User: The target is a DUF3467 domain-containing protein from Phycisphaerales.

Target sequence: MRHERTKGTSMSQAPQPNPQQGGQQMQIRIDESKMHSSYANTIRTSTTADEIILDFGLNLPVQQGPNQPAAMNFQVGSRVIMNWVGAKRLAMSLSQAVNAFEQRYGEIDLNQKQPKQQG

Starting minibinder sequence: EIYINFIPLGPSGYSLEELAKIIKELIEKVRKSKDKEEKINLLQQMLMFLAMYKMQAIEEGEEDNEEFKKLKKIFEKFAKENGLKFEVN

Predicted structure:
């Protein structure tokens, strides 16, 4: 059973899941054909009343030579846009994941000031 | 209306004193600039370094850091004058 609606339809492709009679179960197929990996050390957020935009990128110092002010180049690798319901769910899930990690491996130390000076 | 922020994901590699110096240098560049597009770019850089400063100050137990409050106030004035909207933690 296939739809002839568009070009690029699933021709010699894996079969689509059939809905079961009397009930439907969620089935998840992971398609990584559009996946893109990028490293990020900084997120720029842009928010409106309806959504948040997450710009995942690399913030890299640019050396200009002596007596020149420090400069940063922020290179955006990917942009993700979600509505506020999705953003709230992501925030809750990340908090739960971090909490589970800390329960297993100990609290993540965010403090950069180390007690190395005596006195 | 669009509000901008930056969330550092790791340490900056600078001390609080070095971060403050960088922000102060950006303040002077904004004061000297005659180009609005350049000012907006400088202000975004300043916001990024302010985010680094704030996160690091909290991590060092200086959540009520007076230097941060002073520098943030200057940034807020410049941002308002140039139509930059931002989210500040």
């Amino acid at each position: 059973m296939r739809h002839e609606r568009t070009k690029g339809t699933s021709m010699s492709q894996a079969p689509q899941p059939n809905p079961q009679q009397g009930g439907q179960q969620m089935q998840i197929r992971i398609d990584e054909s559009k996946m893109h990996s990028s490293y990020a050390n900084t997120i720029r957020t842009s928010t409106t009343a309806d959504e948040i935009i997450l710009d995942f990128g690399l913030n890299l110092p640019v050396q200009q030579g002596p007596n020149q002010p420090a400069a940063m180049n922020f290179q955006v690798g990917s942009r993700v846009i979600m509505n506020w319901v999705g953003a709230k769910r992501l925030a809750m899930s990340l908090s739960q994941a971090v909490n589970a990690f800390e329960q297993r491996y100990g609290e993540i130390d965010l403090n950069q000031k180390q007690p190395k000076q005596q006195g | 209306e669009i509000y901008i922020n930056f969330i550092p994901l790791g340490p900056s590699g600078y001390s609080l004193e070095e971060l403050a110096k960088i922000i102060k240098e950006l303040i002077e560049k904004v004061r000297k600039s005659k180009d609005k597009e350049e000012k907006i770019n400088l202000l975004q850089q300043m916001l990024m370094f302010l985010a680094m400063y704030k996160m690091q100050a909290i991590e060092e137990g200086e959540e009520d850091n007076e230097e941060f409050k002073k520098l943030k106030k200057i940034f807020e004035k410049f941002a308002k004058e140039n139509g930059l909207k931002f989210e500040v933690n």

Advisor: All structures and effects on binding discussed here come from computation, not from experiment.

User: Classify the predicted effect of the binder mutation I4N on binding as increased, decreased, or unchanged.

Advisor: Greatly decreased. Ile4, in the binder's first strand, packs against the target's Arg44, whereas the Asn variant has no reliable pose. Isoleucine favors strands and can cover the hydrocarbon part of an arginine, and asparagine probably does neither well. The starting design remains the template.

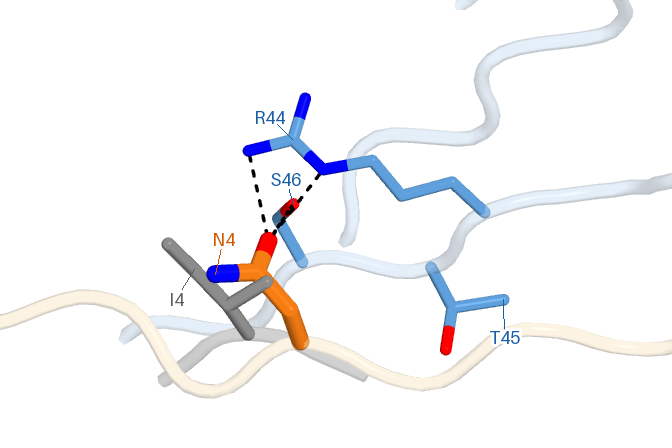
I4N beside the target's Arg44, Thr45 and Ser46, with the old side chain gray, the new one orange and target residues blue. The close-ups each come from a single predicted structure, whose polar contacts are dashed; only those that persist from model to model count as bonds in the text.

User: Briefly: E25Q and predicted binding?

Advisor: No real effect, so the template stays. Glu25, in the binder's first helix, only grazes the target's Pro69, and Gln grazes Pro69 and Ala70. The charge seems to matter little in so light a contact.

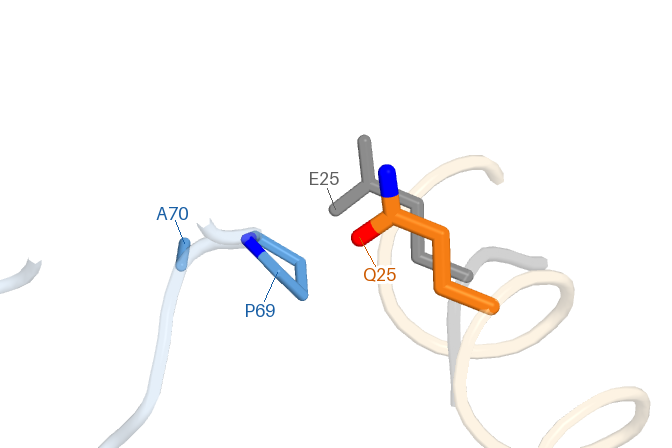
E25Q with the target's Pro69 and Ala70.

User: Does L9F leave predicted binding unchanged?

Advisor: No, it goes down. Leu9, in the loop after the binder's first strand, rests against the target's Ala40, Asn41, Thr42 and Ile43, and forms a backbone hydrogen bond with Asn41. With Phe, no pose can be trusted. The ring is hydrophobic too, but its shape may fit less well, and Leu stays.

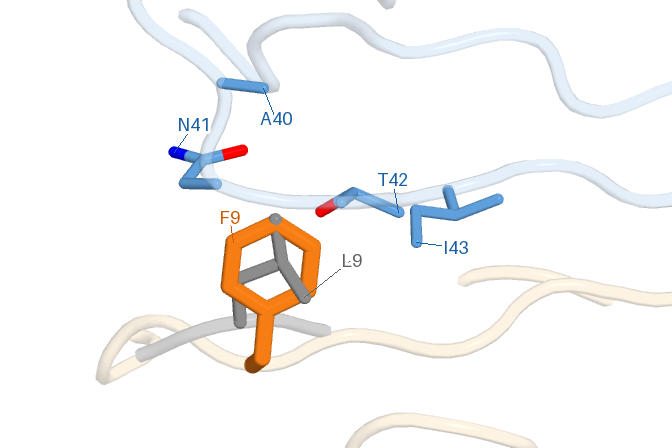
L9F with the target's Ala40, Asn41, Thr42 and Ile43.

User: How would you classify the predicted effect of F6N?

Advisor: Binding is sharply decreased, and the mutation is dropped. Phe6, in the binder's first strand, lies against the target's Arg44 and Phe74. Asn leaves the placement of the binder uncertain, plausibly because a small amide cannot replace the ring's broad nonpolar face.

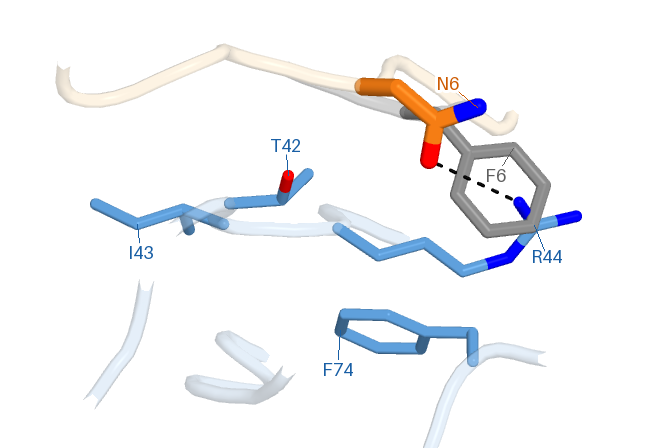
F6N with the target's Thr42, Ile43, Arg44 and Phe74.

User: In brief, what is M48T expected to do to binding?

Advisor: Impair it severely. Met48 extends from the binder's second helix to the target's Asn59 and Met72, and the Thr variant yields no dependable complex. Threonine branches close to the backbone, which suits helices poorly and may keep it from reaching either partner. The template is unchanged.

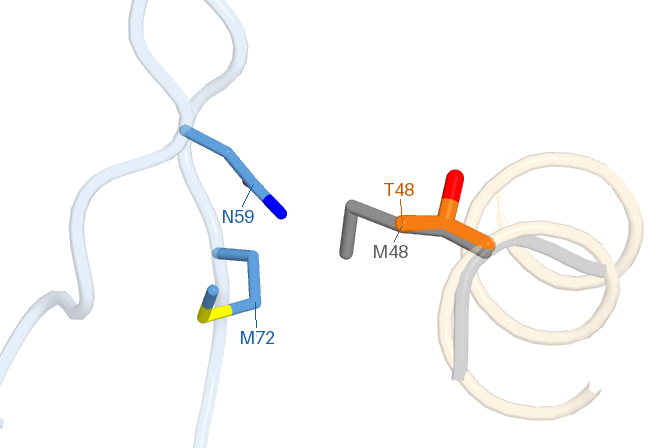
M48T, laid onto the earlier design's pose, with the target's Asn59 and Met72.

User: Is predicted binding the same with L9E?

Advisor: No, it falls steeply, so Glu is not kept. Where the binder's Leu9 covers target residues Ala40 to Ile43, Glu gives no credible pose. Pressing a carboxylate against that surface would probably strip away its water with little in return.

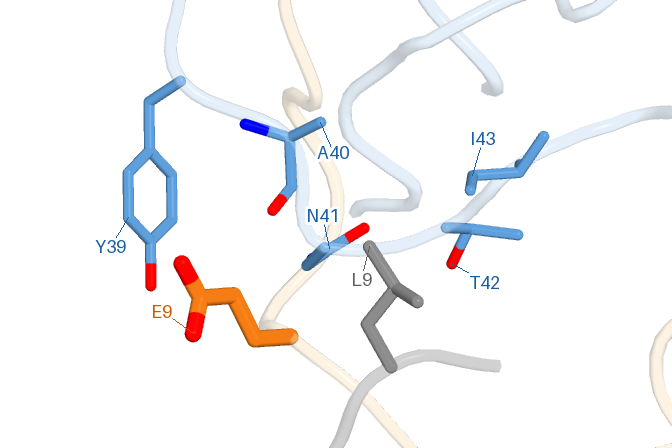
L9E, laid onto the earlier design's pose, with target residues Tyr39 to Ile43.

User: Classify L9Q: is predicted binding increased, decreased, or unchanged?

Advisor: Greatly decreased, and Leu stays again. Neutral Gln also leaves the binder without a settled position, so charge alone does not explain the Glu result. Both probably lack the nonpolar tip that Leu brings to the target surface around Ile43.

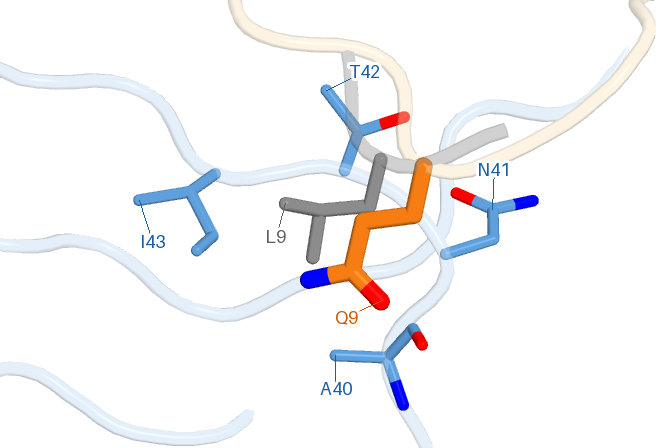
L9Q with target residues Ala40 to Ile43.

User: Briefly: G10E and predicted binding?

Advisor: It improves, and this variant becomes the template. Gly10, in the binder's loop, only brushes the target's Asn41. Glu hydrogen-bonds to the target's Tyr39 and packs against both Tyr39 and Asn41, which probably accounts for the gain.

Elsewhere, the binder's Met48, Met52 and Ile58 pick up the target's Phe74, Met72 and Leu110, respectively. The binder's Leu9 loses Ala40, and its Glu59 loses Leu110 and a backbone hydrogen bond to Asn111.

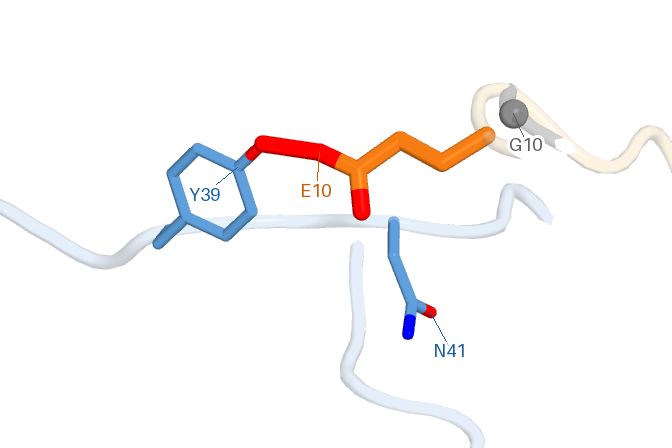
G10E with the target's Tyr39 and Asn41.

User: Does L9S leave predicted binding unchanged?

Advisor: No, it drops a long way, and the G10E template stands. There, the binder's Leu9 still contacts the target's Asn41, Thr42 and Ile43, but Ser produces no convincing pose. It is probably too small and polar to cover that stretch.

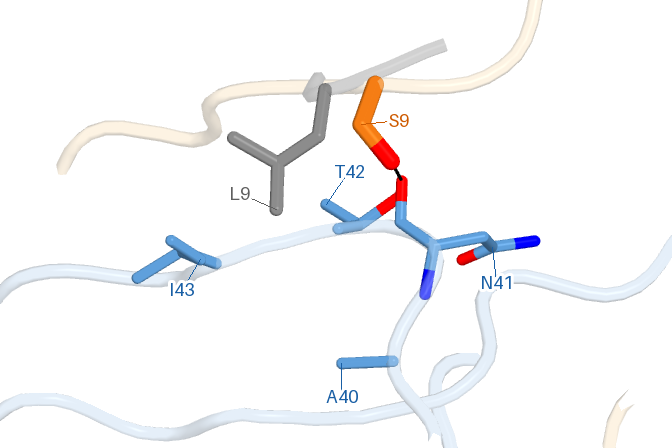
L9S with target residues Ala40 to Ile43.

User: Classify the predicted effect of L9F on this template.

Advisor: Greatly decreased, so it is not adopted. This time there is a pose: Phe keeps Leu's packing and backbone bond, and also touches the target's Ala40. The binder's Gln44 gains a hydrogen bond to the target's Arg44, and its Met52 reaches Asn59. However, the binder's Tyr3 loses a hydrogen bond to the target's Thr47, and its Met48 leaves Phe74. The ring may shift the binder, though these contacts hardly explain so large a drop.

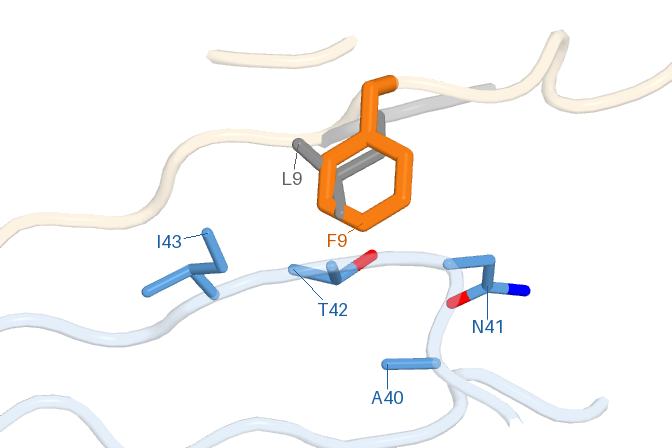
L9F on the G10E template, with target residues Ala40 to Ile43.

User: In short, what does L9N do to predicted binding?

Advisor: It impairs it badly, and Leu is retained. Asn is close to Leu in size and branching, yet the packing on the target's Asn41 to Ile43 gives way to an unreliable pose. Taken together, the variants suggest that this site needs both nonpolar character and a leucine-like shape.

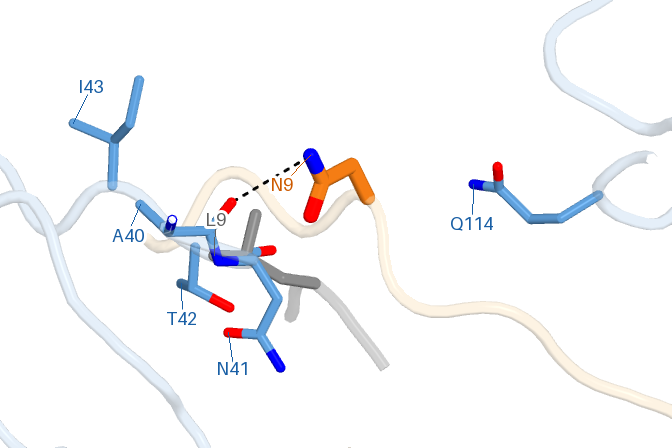
L9N with target residues Ala40 to Ile43 and Gln114.

User: Does predicted binding stay the same with E1D?

Advisor: No, it goes up, making G10E/E1D the template. At the binder's N-terminus, Glu and Asp alike only skim the target's Thr47 and Thr48, so local contacts do not explain the gain. Farther away, the binder's Leu26 now packs on the target's Pro69 and its Gln45 on Ala71, which may reflect a small change in seating.

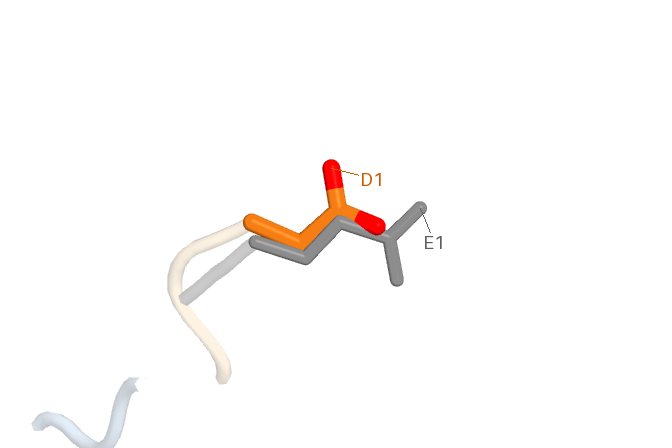
E1D, with no target residue close enough to be drawn.

User: Classify the predicted effect of P8T on binding.

Advisor: Decreased, so Pro stays. At the end of the binder's first strand, either residue makes only glancing contact with the target's Asn41 and Thr42. The contacts offer no explanation, though proline's rigidity might help position the neighboring Leu9.

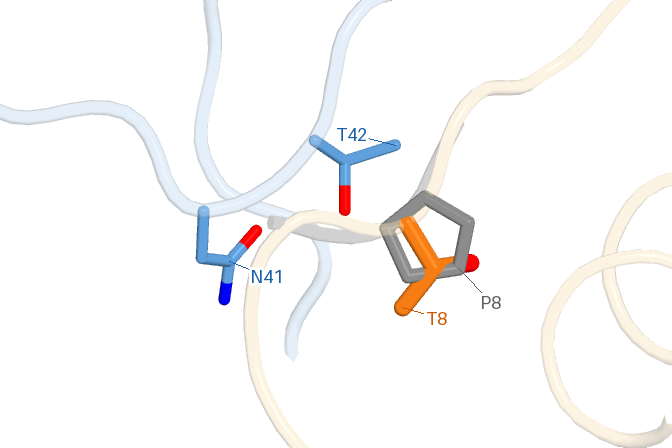
P8T with the target's Asn41 and Thr42.

User: Briefly: Q45Y and predicted binding?

Advisor: It is impaired, and the template holds. Gln45, in the binder's second helix, packs on the target's Ala71 and hydrogen-bonds to the backbone of Met72. Tyr does neither, merely brushing Met72, Asn73 and Phe74.

The binder's Ile4, Phe6 and Gln44 gain contacts with the target's Ser46, Phe74 and Arg44, respectively, but its Ile22, Leu26 and Lys29 lose their hold on the target's Pro69 and Ala70. A slim amide seems to suit the exposed backbone better than a bulky ring.

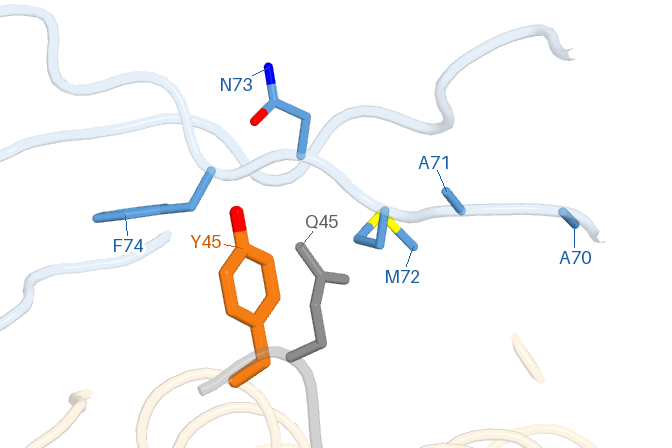
Q45Y with target residues Ala70 to Phe74.

User: Does M48N leave predicted binding unchanged?

Advisor: No, it rises, and M48N joins the template. The binder's Met48 packs against the target's Asn59, Met72 and Phe74, and Asn trades that packing for a hydrogen bond to Asn59. The binder's Ile4 also regains packing on the target's Arg44, and its Gln44 hydrogen-bonds to the same arginine. Since Thr fared so poorly on the starting design, the benefit probably comes from the amide's reach and geometry rather than from polarity alone.

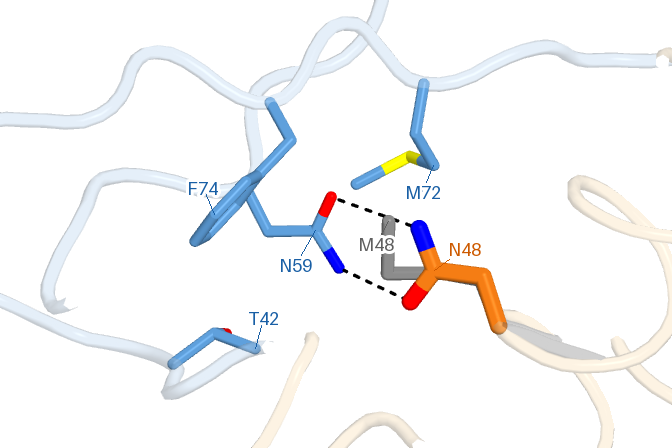
M48N with the target's Thr42, Asn59, Met72 and Phe74.

User: How would you classify G61M for predicted binding?

Advisor: Essentially unchanged, and it is not carried forward. Gly61, in the loop after the binder's second helix, is in faint contact with the target's Asn111. Met packs against that residue, but the binder's Ile58 loses the target's Leu110, so the two changes may cancel.

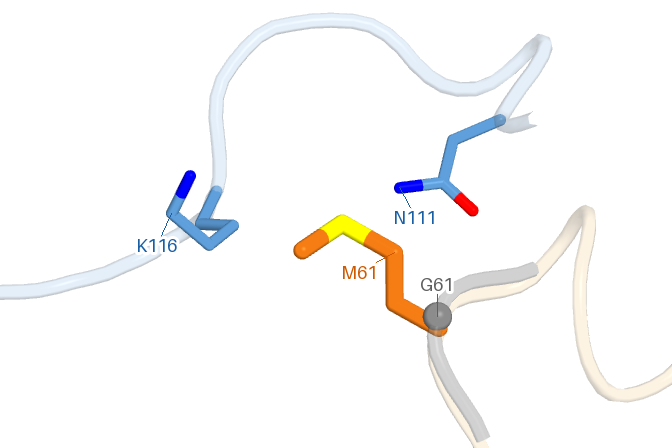
G61M with the target's Asn111 and Lys116.

User: In brief, how is Y14L expected to affect binding?

Advisor: It impairs it, so Tyr stays. Tyr14, in the loop before the binder's first helix, lightly touches the target's Pro61 and Ala70, while Leu makes no lasting target contact. So little is lost that the cause is unclear, though the ring may help support the loop.

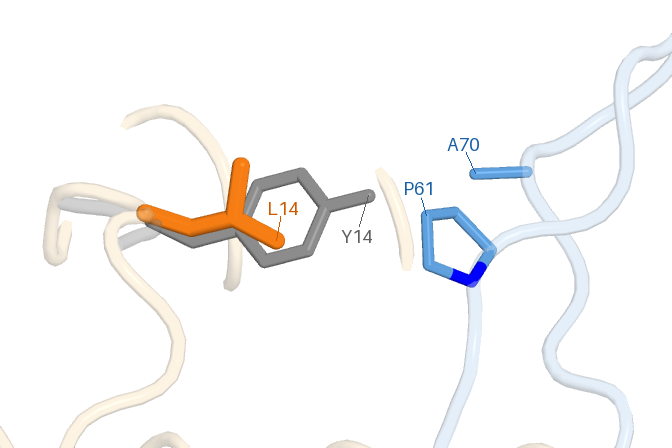
Y14L with the target's Pro61 and Ala70.

User: Is predicted binding unchanged by Y3D?

Advisor: No, it goes down, and the template is kept. The backbone of Tyr3, in the binder's first strand, makes two kinds of hydrogen bond with the target's Thr47. Asp keeps only the backbone-to-backbone kind, although the binder's Glu60 gains packing on the target's Lys113. Aspartate is a poor strand former and may loosen this end of the pairing.

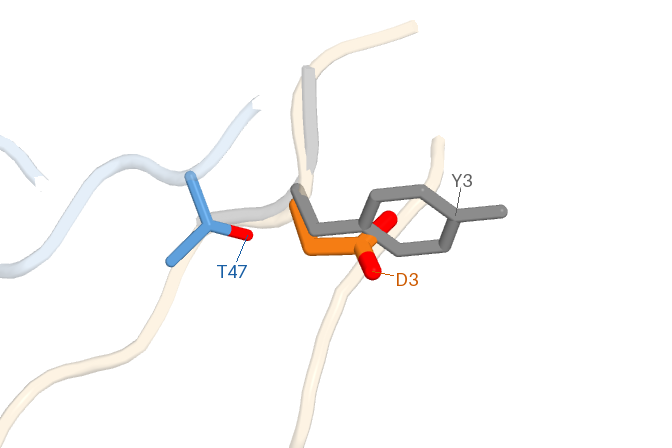
Y3D with the target's Thr47.

User: Classify the predicted effect of E87K on binding.

Advisor: Decreased, so Glu stays. Glu87, in the binder's second strand, just grazes the target's Thr47, and Lys has no persistent target contact. The binder's Phe6 gains the target's Phe74, but its Gln44 loses the hydrogen bond to Arg44. Reversing the charge may disfavor approach to that arginine, though the contacts do not establish this.

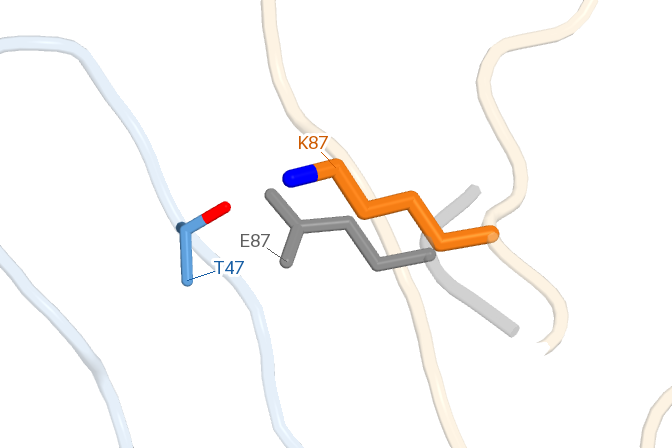
E87K with the target's Thr47.

User: Which design is best overall?

Advisor: The one carrying E1D/G10E/M48N. It is predicted to bind far better than the starting design, and its interface is modelled with confidence.

Final sequence: DIYINFIPLEPSGYSLEELAKIIKELIEKVRKSKDKEEKINLLQQMLNFLAMYKMQAIEEGEEDNEEFKKLKKIFEKFAKENGLKFEVN

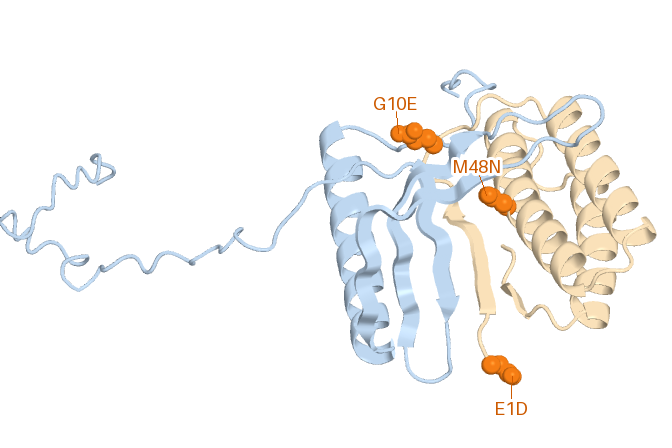
The final complex, with the target pale blue, the binder pale orange and the side chains that differ from the start as orange spheres.

User: What does this target want from a binder?

Advisor: The predictions favor a strand that pairs with the target's Asn41 to Thr47 through the backbones of binder positions 3, 5, 7 and 9. Along it, they favor Tyr3, hydrophobic Ile4 and Phe6 against the target's Arg44, and Pro8 followed by Leu9, which outperforms every replacement tried. Next comes Glu10, hydrogen-bonded to the target's Tyr39.

On the binder's second helix, the favored design uses amides: Gln44, Gln45 and Asn48 bond to the target's Arg44, Met72 backbone and Asn59, respectively. The binder's Phe49 and Met52 pack on the target's Met72, while its first helix covers Pro69 and Ala70. Binder positions 25 and 61 tolerate the swaps tried, and Asp is preferred to Glu at position 1 for no clear reason.

In the binder, the predictions argue most strongly against Asn at 4 or 6, polar residues or Phe at 9, and Thr at 48. They also disfavor Asp at 3, Thr at 8, Leu at 14, Tyr at 45 and Lys at 87.